Side-chain replacements in an antibody Fv modelled against an Enterococcus asini hydrolase-fold protein

The target is an alpha/beta hydrolase-fold protein from Enterococcus asini, and the sequence used may be only one domain of it. The site combines a helical surface with neighbouring loops and presents charged, polar and nonpolar side chains.

Target sequence: MPILRMNYFSHVLELTTTCSIILPQKLNAEPVPVLYLLHGYSDNDEAWLLNSRIAKLVEELNLAVVMPHGYNGYYTDSVSGFKIYSYLTKELFPYLDQLFHFSQKPAERYLAGLSMGGGTARLS

Starting antibody Fv: VH: EVQLVESGGGLVQPGGSLRLSCAASEFYIYVFGISWVRQAPGKGLEWVSVIDPRVRTYYADSVKGRFTISRDSSKNTLYLQMNSLRAEDTAVYYCARLHLTKGFDYWGQGTLVTVSS VL: DIQMTQPPSPLFASVGDRVTITCRASQSVSTILAWYQQKPGKAPKLLIYKARYLQSGVPSRFSGSGSETEFTLTISSLQPDDFATYYCQQYYRYPLTFGQGTKVEIK

Structure prediction before any mutation:
């Protein structure tokens, strides 16, 4: 089961950030269902891998798991211009969808995670 | 939803110049290849040019040396500078997003360029 | 350059017909082929990508097949909304090239 740690320069955030990715063990030509798994308050992109059983739970599944660094964990664009929501939805996720041929069917695209202090991740 | 909106079309004389714009929304244009595709009246589709995420540019032979594709990431806008226009450049010009695995997954409405005396 | 060839247009059909449109590449494009639908006065719309995968929102009566140099778009039961022009297009290498289009018209 491949587990990737990606360093990615974000033009939206104007910095290099990170993303952890679990890919399914069995690769094929078909589009891969994807779970975007968001960490909670004061965590980072490794939190789910280090502090949960996510890798074990998906070990036998045909499912990719994408765990981006969500900074404060609220997943909203700030007034100061730190645009985490725009980064995830308009830059990172579209890039990964191209790179890994993730499924574009709504029924094969999942969102889960913790949302702190009134922030809610909104993905298609 | 992803949208691409072209503008800048119009009537121009042979040998003239025109600059087309394409405003993108709901994605950042530097994440994808962004392309111009044209369609002469009553004819098929013809790829014109693309700029990719790494700012590499490619052109159809019919426009090479006369057209320049560019983008302004701060305005999320694609441009096509068209110089030395000819009657055969008359077409509807579409802006289209080039998805690495899908081809052209989103298209604008098109803008008409007419090159006529 | 890779030339894409579609059969002569128009193709006449009736509602309910099974419609098959072919596309031939002058050299292999692997499976890196798309099909677009275009109606008069409208922009093209992506139907099929990578030869056989259905774009989101496209009815399941559309399907694609083929690889290398020979490709097929099939409409299993033609509906009134399907009278349009269909283009194949390779995105395997530059320059990107389209077939000349196949217009499906009412018989």
């Amino acid at each position: 089961m491949p587990i990737l740690r990606m360093n990615y320069f974000s033009h939206v955030l104007e910095l290099t950030t990170t993303c952890s990715i679990i890919l399914p063990q069995k690769l094929n030509a078909e589009p891969v269902p994807v779970l975007y798994l968001l960490h909670g308050y004061s965590d980072n992109d490794e939190a789910w891998l280090l502090n949960s059983r996510i890798a074990k739970l998906v070990e036998e599944l045909n499912l990719a798991v994408v765990m981006p660094h969500g900074y404060n964990g609220y997943y909203t664009d700030s007034v100061s211009g730190f645009k985490i929501y725009s980064y995830l939805t308009k830059e990172l996720f579209p890039y990964l969808d191209q790179l890994f041929h993730f499924s574009q069917k709504p029924a094969e695209r999942y969102l889960a995670g913790l949302s702190m202090g009134g922030g809610t991740a909104r993905l298609s | 939803e992803v949208q691409l909106v072209e503008s800048g079309g119009g009537l121009v004389q042979p040998g003239g110049s025109l600059r087309l714009s394409c405003a993108a929304s709901e994605f950042y244009i530097y994440v994808f290849g962004i392309s111009w595709v044209r369609q002469a009246p009553g004819k098929g589709l013809e790829w014109v040019s693309v700029i990719d995420p790494r700012v590499r540019t490619y052109y159809a032979d019919s426009v090479k040396g006369r057209f320049t594709i560019s983008r302004d990431s701060s305005k999320n806008t694609l441009y096509l500078q068209m110089n030395s226009l000819r009657a055969e450049d008359t077409a509807v010009y579409y802006c289209a997003r080039l998805h690495l695995t899908k081809g052209f997954d989103y298209w604008g409405q098109g803008t008409l360029v007419t090159v006529s005396s | 350059d890779i030339q894409m060839t579609q059969p002569p247009s128009p193709l006449f059909a009736s509602v309910g017909d099974r419609v098959t449109i072919t596309c031939r590449a002058s050299q292999s494009v692997s499976t890196i082929l798309a099909w677009y639908q275009q109606k008069p006065g409208k922009a093209p719309k992506l139907l099929i990508y990578k030869a056989r995968y259905l774009q989101s929102g496209v009815p399941s009566r559309f399907s694609g097949s083929g690889s290398e140099t020979e490709f097929t778009l099939t409409i299993s039961s033609l509906q009134p909304d399907d009278f349009a022009t269909y283009y194949c297009q390779q995105y395997y290498r530059y320059p990107l090239t389209f077939g000349q289009g196949t217009k499906v018209e009412i018989k």

Residues are numbered sequentially along each chain shown, without an antibody numbering scheme. All structures and binding effects here come from computation rather than experiment. Each candidate is made from, and compared with, the best design so far, called the reference.

The first candidate has valine in place of light-chain Tyr53, a CDR-L2 residue that packs against target Glu30, Pro31 and His101 and hydrogen-bonds to the backbone of target Ala29. The modelled interaction gets stronger, and this candidate becomes the reference. Valine touches target Lys105 instead, and heavy-chain His99 gains target Gln104. Meanwhile heavy-chain Tyr28 loses its packing on target Ser86 and Glu91 and its backbone hydrogen bond to target Lys90. Changes so far apart suggest that removing the ring lets the whole Fv settle differently.

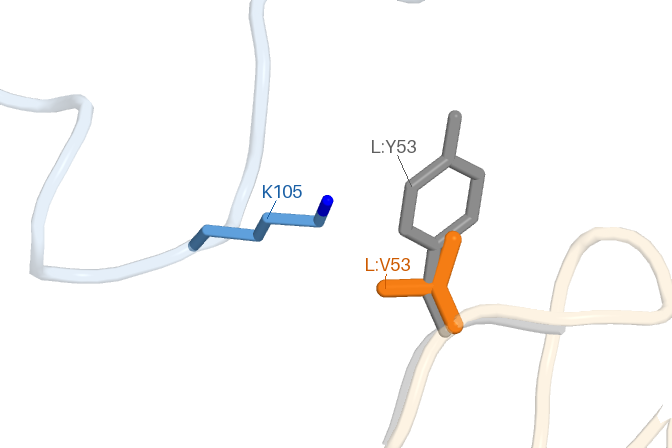
Valine (orange) in place of light-chain Tyr53 (gray) beside target Lys105 (blue), with the old binder laid onto the new pose. Here and below, any dashes link polar atoms that lie close in one sampled model; the text follows the consensus of the predictions, so the two can differ.

Serine is next tried in place of heavy-chain Tyr30, which reaches from CDR-H1 to target His11 and Glu91 and hydrogen-bonds to the glutamate. The modelled interaction becomes far weaker, so tyrosine stays. No reliable pose emerges. Serine retains a hydroxyl, but probably cannot carry it far enough or replace the ring's packing surface.

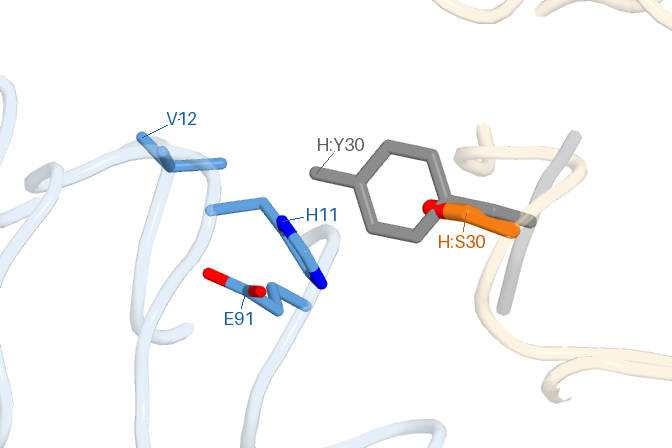
Serine in place of heavy-chain Tyr30, with target His11, Val12 and Glu91.

Another CDR-H1 candidate carries leucine in place of heavy-chain Tyr28, which lies against target Val12 and Lys90. The modelled interaction is essentially unchanged, and the reference stands. Leucine keeps only the lysine contact, while heavy-chain Thr101 gains a hydrogen bond to target His101. A sizeable aliphatic group seems an adequate partner for the lysine's hydrocarbon stem.

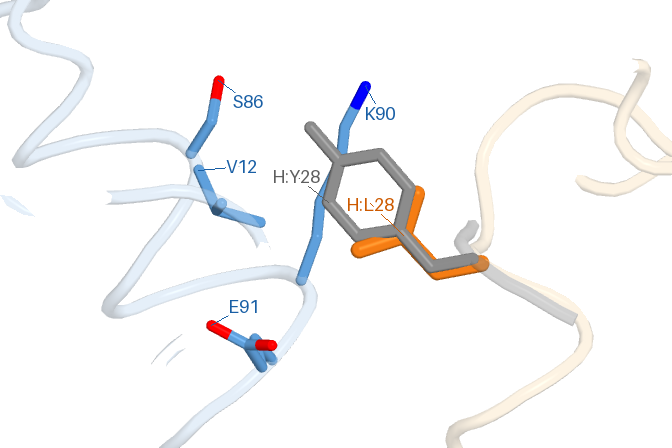
Leucine in place of heavy-chain Tyr28, with target Val12, Ser86, Lys90 and Glu91.

In CDR-L2, methionine is put in place of light-chain Arg52, which forms a salt bridge with target Glu30 in the starting design but only grazes it in the reference. This leaves the modelled interaction much as it was, and arginine is retained. Methionine finds no lasting contact, suggesting that the charge contributes little in this pose.

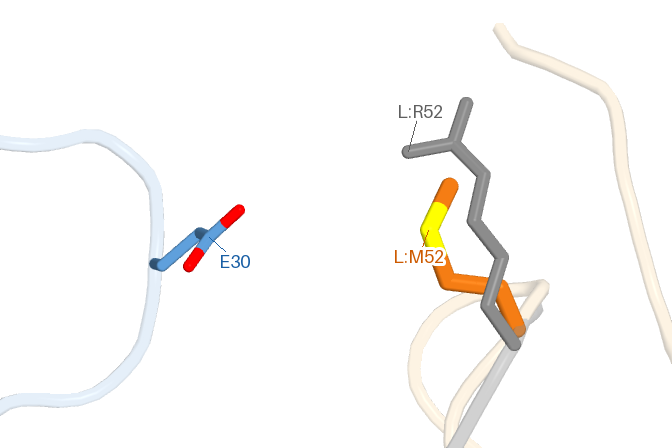
Methionine in place of light-chain Arg52, with target Glu30.

Leucine in place of heavy-chain Val31 alters a CDR-H1 residue that rests on target Glu91, Pro94 and Tyr95 and hydrogen-bonds through its backbone to target Gln98. A large weakening of the modelled interaction follows, and valine is kept. The candidate cannot be placed with confidence. The longer side chain probably crowds the helix, which could also pull the backbone bond apart.

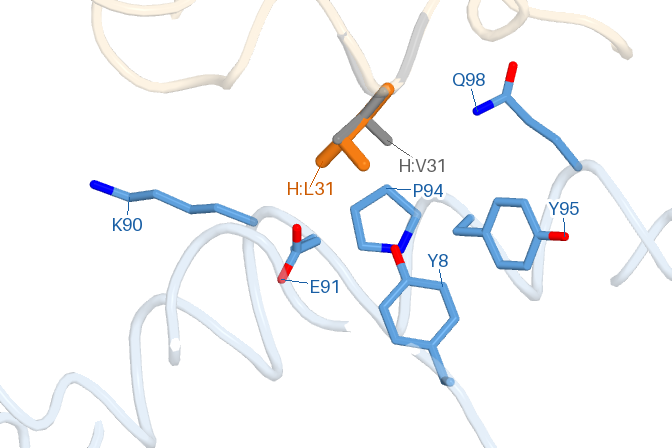
Leucine in place of heavy-chain Val31, laid onto the earlier pose, with target Glu91, Pro94, Tyr95 and Gln98.

The next candidate has glycine in place of heavy-chain Val55, a CDR-H2 residue with no consistent target contact. The modelled interaction gets weaker, and the replacement is dropped. Glycine makes no contact either, yet heavy-chain His99 and Lys102 both lose target Gln104. Heavy-chain Tyr28 regains target Glu91 and its backbone bond to target Lys90, and light-chain Tyr49 hydrogen-bonds to target His101. The effect appears indirect, perhaps arising from a more flexible loop.

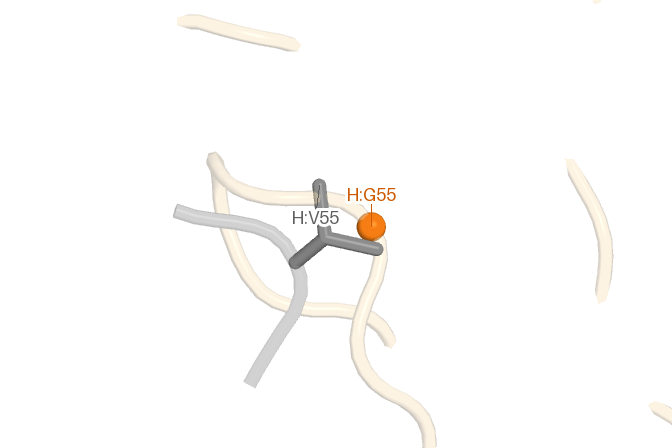
Glycine in place of heavy-chain Val55, with no target residue near enough to be drawn.

Tyrosine in place of heavy-chain Phe32 adds a hydroxyl to a CDR-H1 ring that touches target Pro94 and Gln98. Here the modelled interaction strengthens, giving a new reference. Tyrosine keeps only the glutamine contact, and heavy-chain Thr101 acquires a hydrogen bond to target His101. The more polar ring may suit the glutamine, but it forms no hydrogen bond of its own to the target, so the contacts leave the gain partly unexplained.

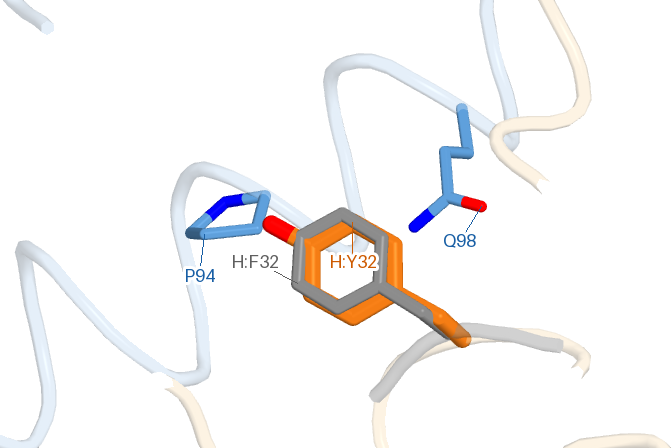
Tyrosine in place of heavy-chain Phe32, with target Pro94 and Gln98.

Methionine is then tried in place of light-chain Val53, the neighbour of target Lys105. The modelled interaction holds steady, and valine remains. Methionine lies against target Pro31 instead. Since the two do equally well with different partners, shedding the original tyrosine may matter more than any particular contact.

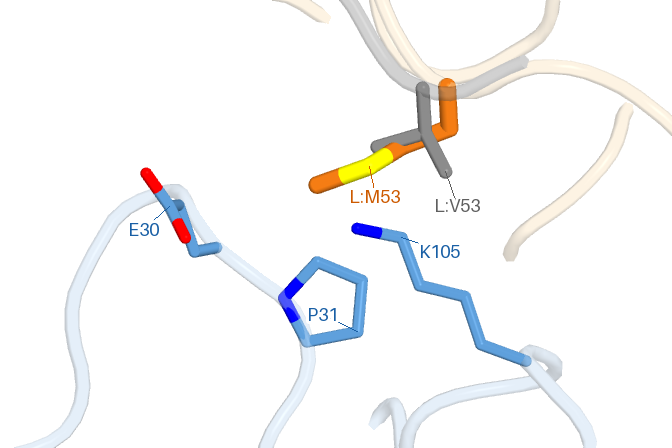
Methionine in place of light-chain Val53, with target Glu30, Pro31 and Lys105.

In CDR-H3, isoleucine is introduced in place of heavy-chain Thr101, the hydrogen-bond partner of target His101. The result is a stronger modelled interaction, and the replacement is carried forward. Isoleucine packs against both target His101 and Gln104. Covering these residues with a somewhat larger aliphatic group is apparently worth more than the lost bond.

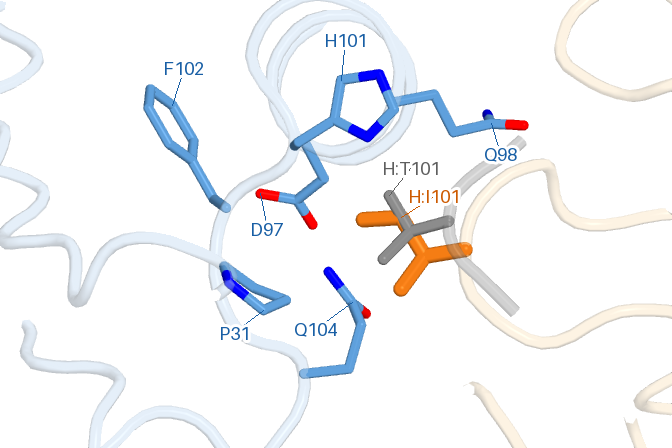
Isoleucine in place of heavy-chain Thr101, with target residues including His101 and Gln104.

One candidate combines glycine in place of heavy-chain Tyr32 with threonine in place of heavy-chain His99, in CDR-H3. Both old rings contact target Gln98, and the histidine also meets target Gln104. The modelled interaction weakens sharply, and neither replacement is kept. No dependable pose is found. Stripping two rings from around the same glutamine is a plausible cause, though their shares cannot be separated.

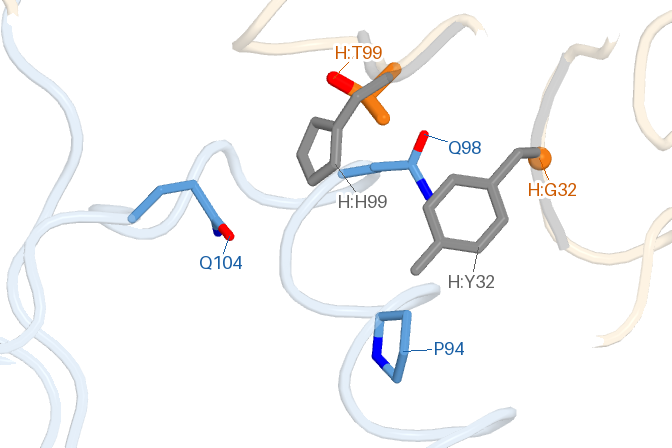
Glycine and threonine in place of heavy-chain Tyr32 and His99, laid onto the earlier pose, with target Pro94, Gln98 and Gln104.

Alanine in place of heavy-chain Tyr28 revisits the contact with target Val12 and Lys90. The modelled interaction gets much weaker, leaving the reference as it is. The binding pose becomes uncertain. Given that leucine is tolerated, this position seems to need more bulk than a methyl group, though not necessarily a ring.

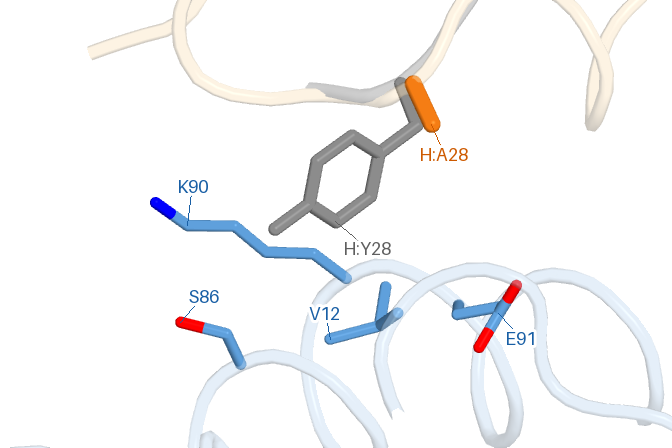
Alanine in place of heavy-chain Tyr28, laid onto the earlier pose, with target Val12, Ser86, Lys90 and Glu91.

Glutamate in place of heavy-chain Leu100 is paired with lysine in place of light-chain Arg52. The CDR-H3 leucine packs on target Gln98 and binds it through a backbone hydrogen bond, whereas the arginine only brushes target Glu30. Together they make the modelled interaction far weaker, and both are discarded. No credible pose remains. A charge pressed into the leucine's packing site is the likelier cause, since light-chain position 52 accepts methionine, but neither replacement is tested alone.

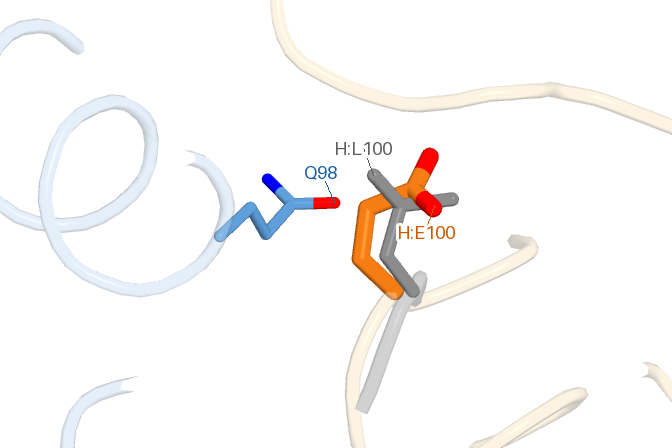
Glutamate in place of heavy-chain Leu100, laid onto the earlier pose, with target Gln98.

Another pair puts methionine in place of heavy-chain Ile34, a CDR-H1 residue without steady target contact, and leucine in place of heavy-chain Lys102, which touches target Gln104 from CDR-H3. The modelled interaction grows stronger, and both enter the reference. Leucine maintains the glutamine contact, and methionine stays clear of the target. Leucine may pack without the cost of shielding a charge from water, or methionine may adjust the loop's support. Neither can be credited individually.

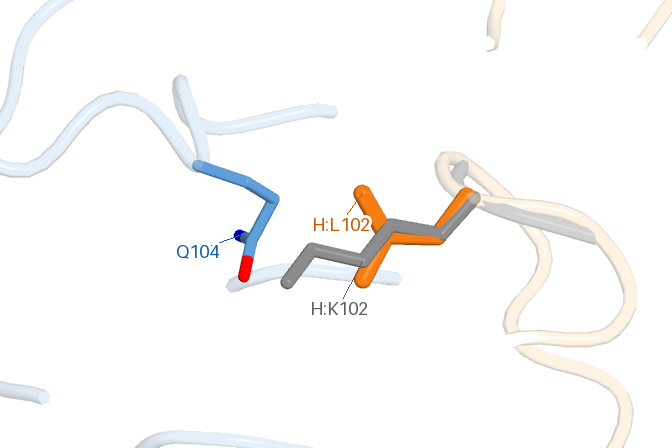
Leucine in place of heavy-chain Lys102, with target Gln104.

Tyrosine is tried in place of heavy-chain Ile101, which covers target His101 and Gln104. The modelled interaction is weaker, so isoleucine stays. The ring loses the glutamine and hardly reaches the histidine, probably because it is too large and rigid to sit between them.

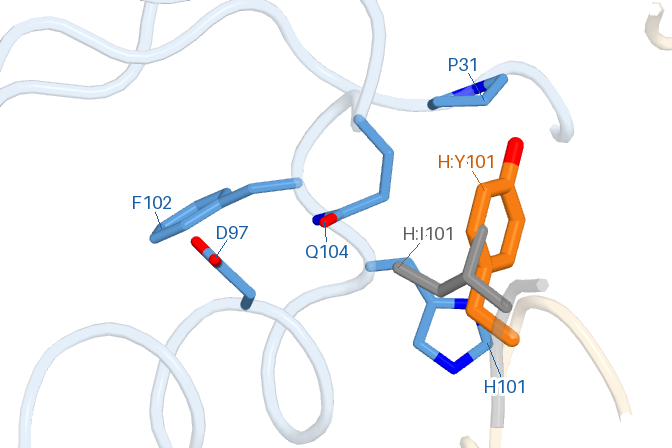
Tyrosine in place of heavy-chain Ile101, with target residues including His101 and Gln104.

Alanine in place of light-chain Ser56 removes a hydroxyl from a CDR-L2 residue in marginal contact with target Pro106. There is no appreciable change in the modelled interaction, and serine is retained. Alanine has no persistent contact, consistent with a position at the fringe of the site.

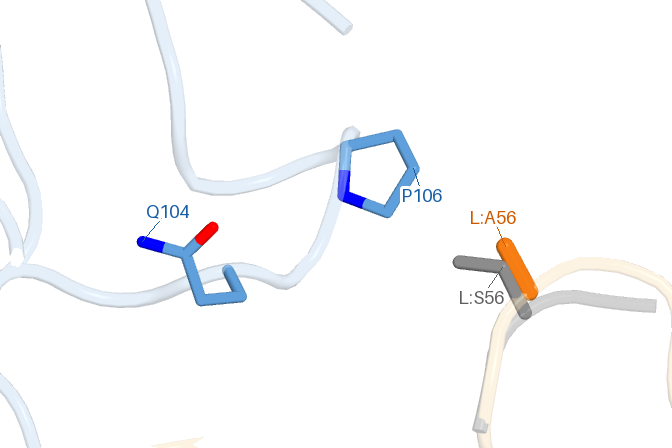
Alanine in place of light-chain Ser56, with target Gln104 and Pro106.

Leucine in place of heavy-chain Ile101 sets an isomer at the contact with target His101 and Gln104. The modelled interaction stays about level, and the reference is unchanged. Leucine keeps the histidine and trades the glutamine for target Pro31, while heavy-chain Glu26 loses a salt bridge to target Lys90. Moderate aliphatic bulk seems more important than the exact branching.

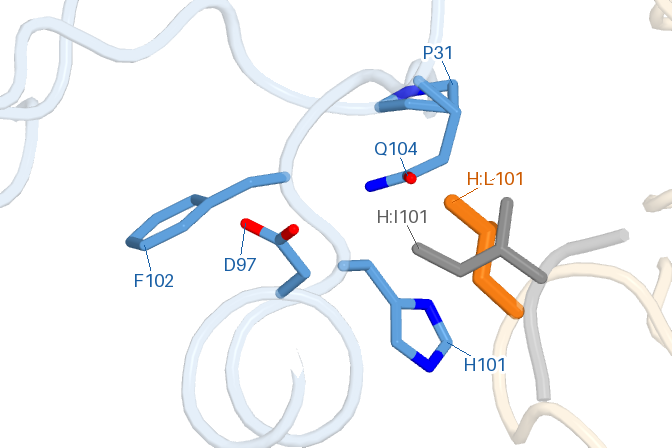
Leucine in place of heavy-chain Ile101, with target residues including Pro31, His101 and Gln104.

The best design overall therefore carries light-chain Val53 and heavy-chain Tyr32, Met34, Ile101 and Leu102. Its modelled interaction is far stronger than that of the starting Fv, although the predicted interface is only moderately confident.

Final antibody Fv: VH: EVQLVESGGGLVQPGGSLRLSCAASEFYIYVYGMSWVRQAPGKGLEWVSVIDPRVRTYYADSVKGRFTISRDSSKNTLYLQMNSLRAEDTAVYYCARLHLILGFDYWGQGTLVTVSS VL: DIQMTQPPSPLFASVGDRVTITCRASQSVSTILAWYQQKPGKAPKLLIYKARVLQSGVPSRFSGSGSETEFTLTISSLQPDDFATYYCQQYYRYPLTFGQGTKVEIK

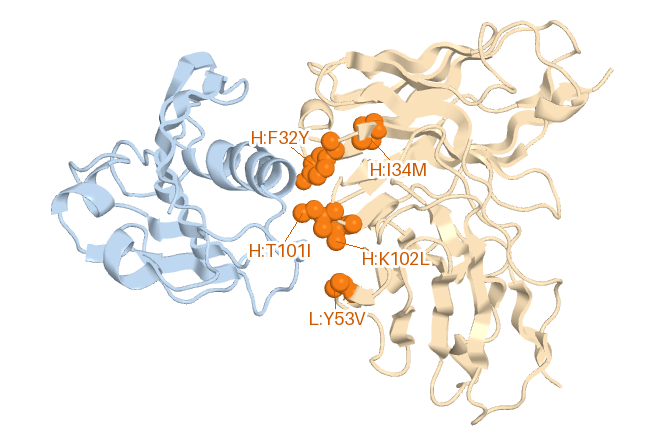
The final complex, with the target pale blue, the binder pale orange and the side chains that differ from the start as orange spheres.

The predictions favor an interface carried by CDR-H1 and CDR-H3. Along the target helix, they favor tyrosine or leucine at heavy-chain 28 against target Lys90, tyrosine at heavy-chain 30 to reach target Glu91, and a compact valine at heavy-chain 31 against target Pro94. Target Gln98 is best served by backbone hydrogen bonds from heavy-chain 31 and 100, with heavy-chain Tyr32, His99 and Leu100 packed around it. Target His101 suits isoleucine or leucine at heavy-chain 101, and heavy-chain Leu102 beside target Gln104 is favored in combination with heavy-chain Met34. At light-chain 53, valine or methionine is preferred to tyrosine, while light-chain 52 and 56 appear to matter little.

The predictions disfavor very small side chains at heavy-chain 28 and 30, extra length at 31, a bulky ring at 101 and glycine at 55. With less certainty, because these replacements come only in pairs, they also argue against removing the rings at heavy-chain 32 and 99 or placing a negative charge at heavy-chain 100.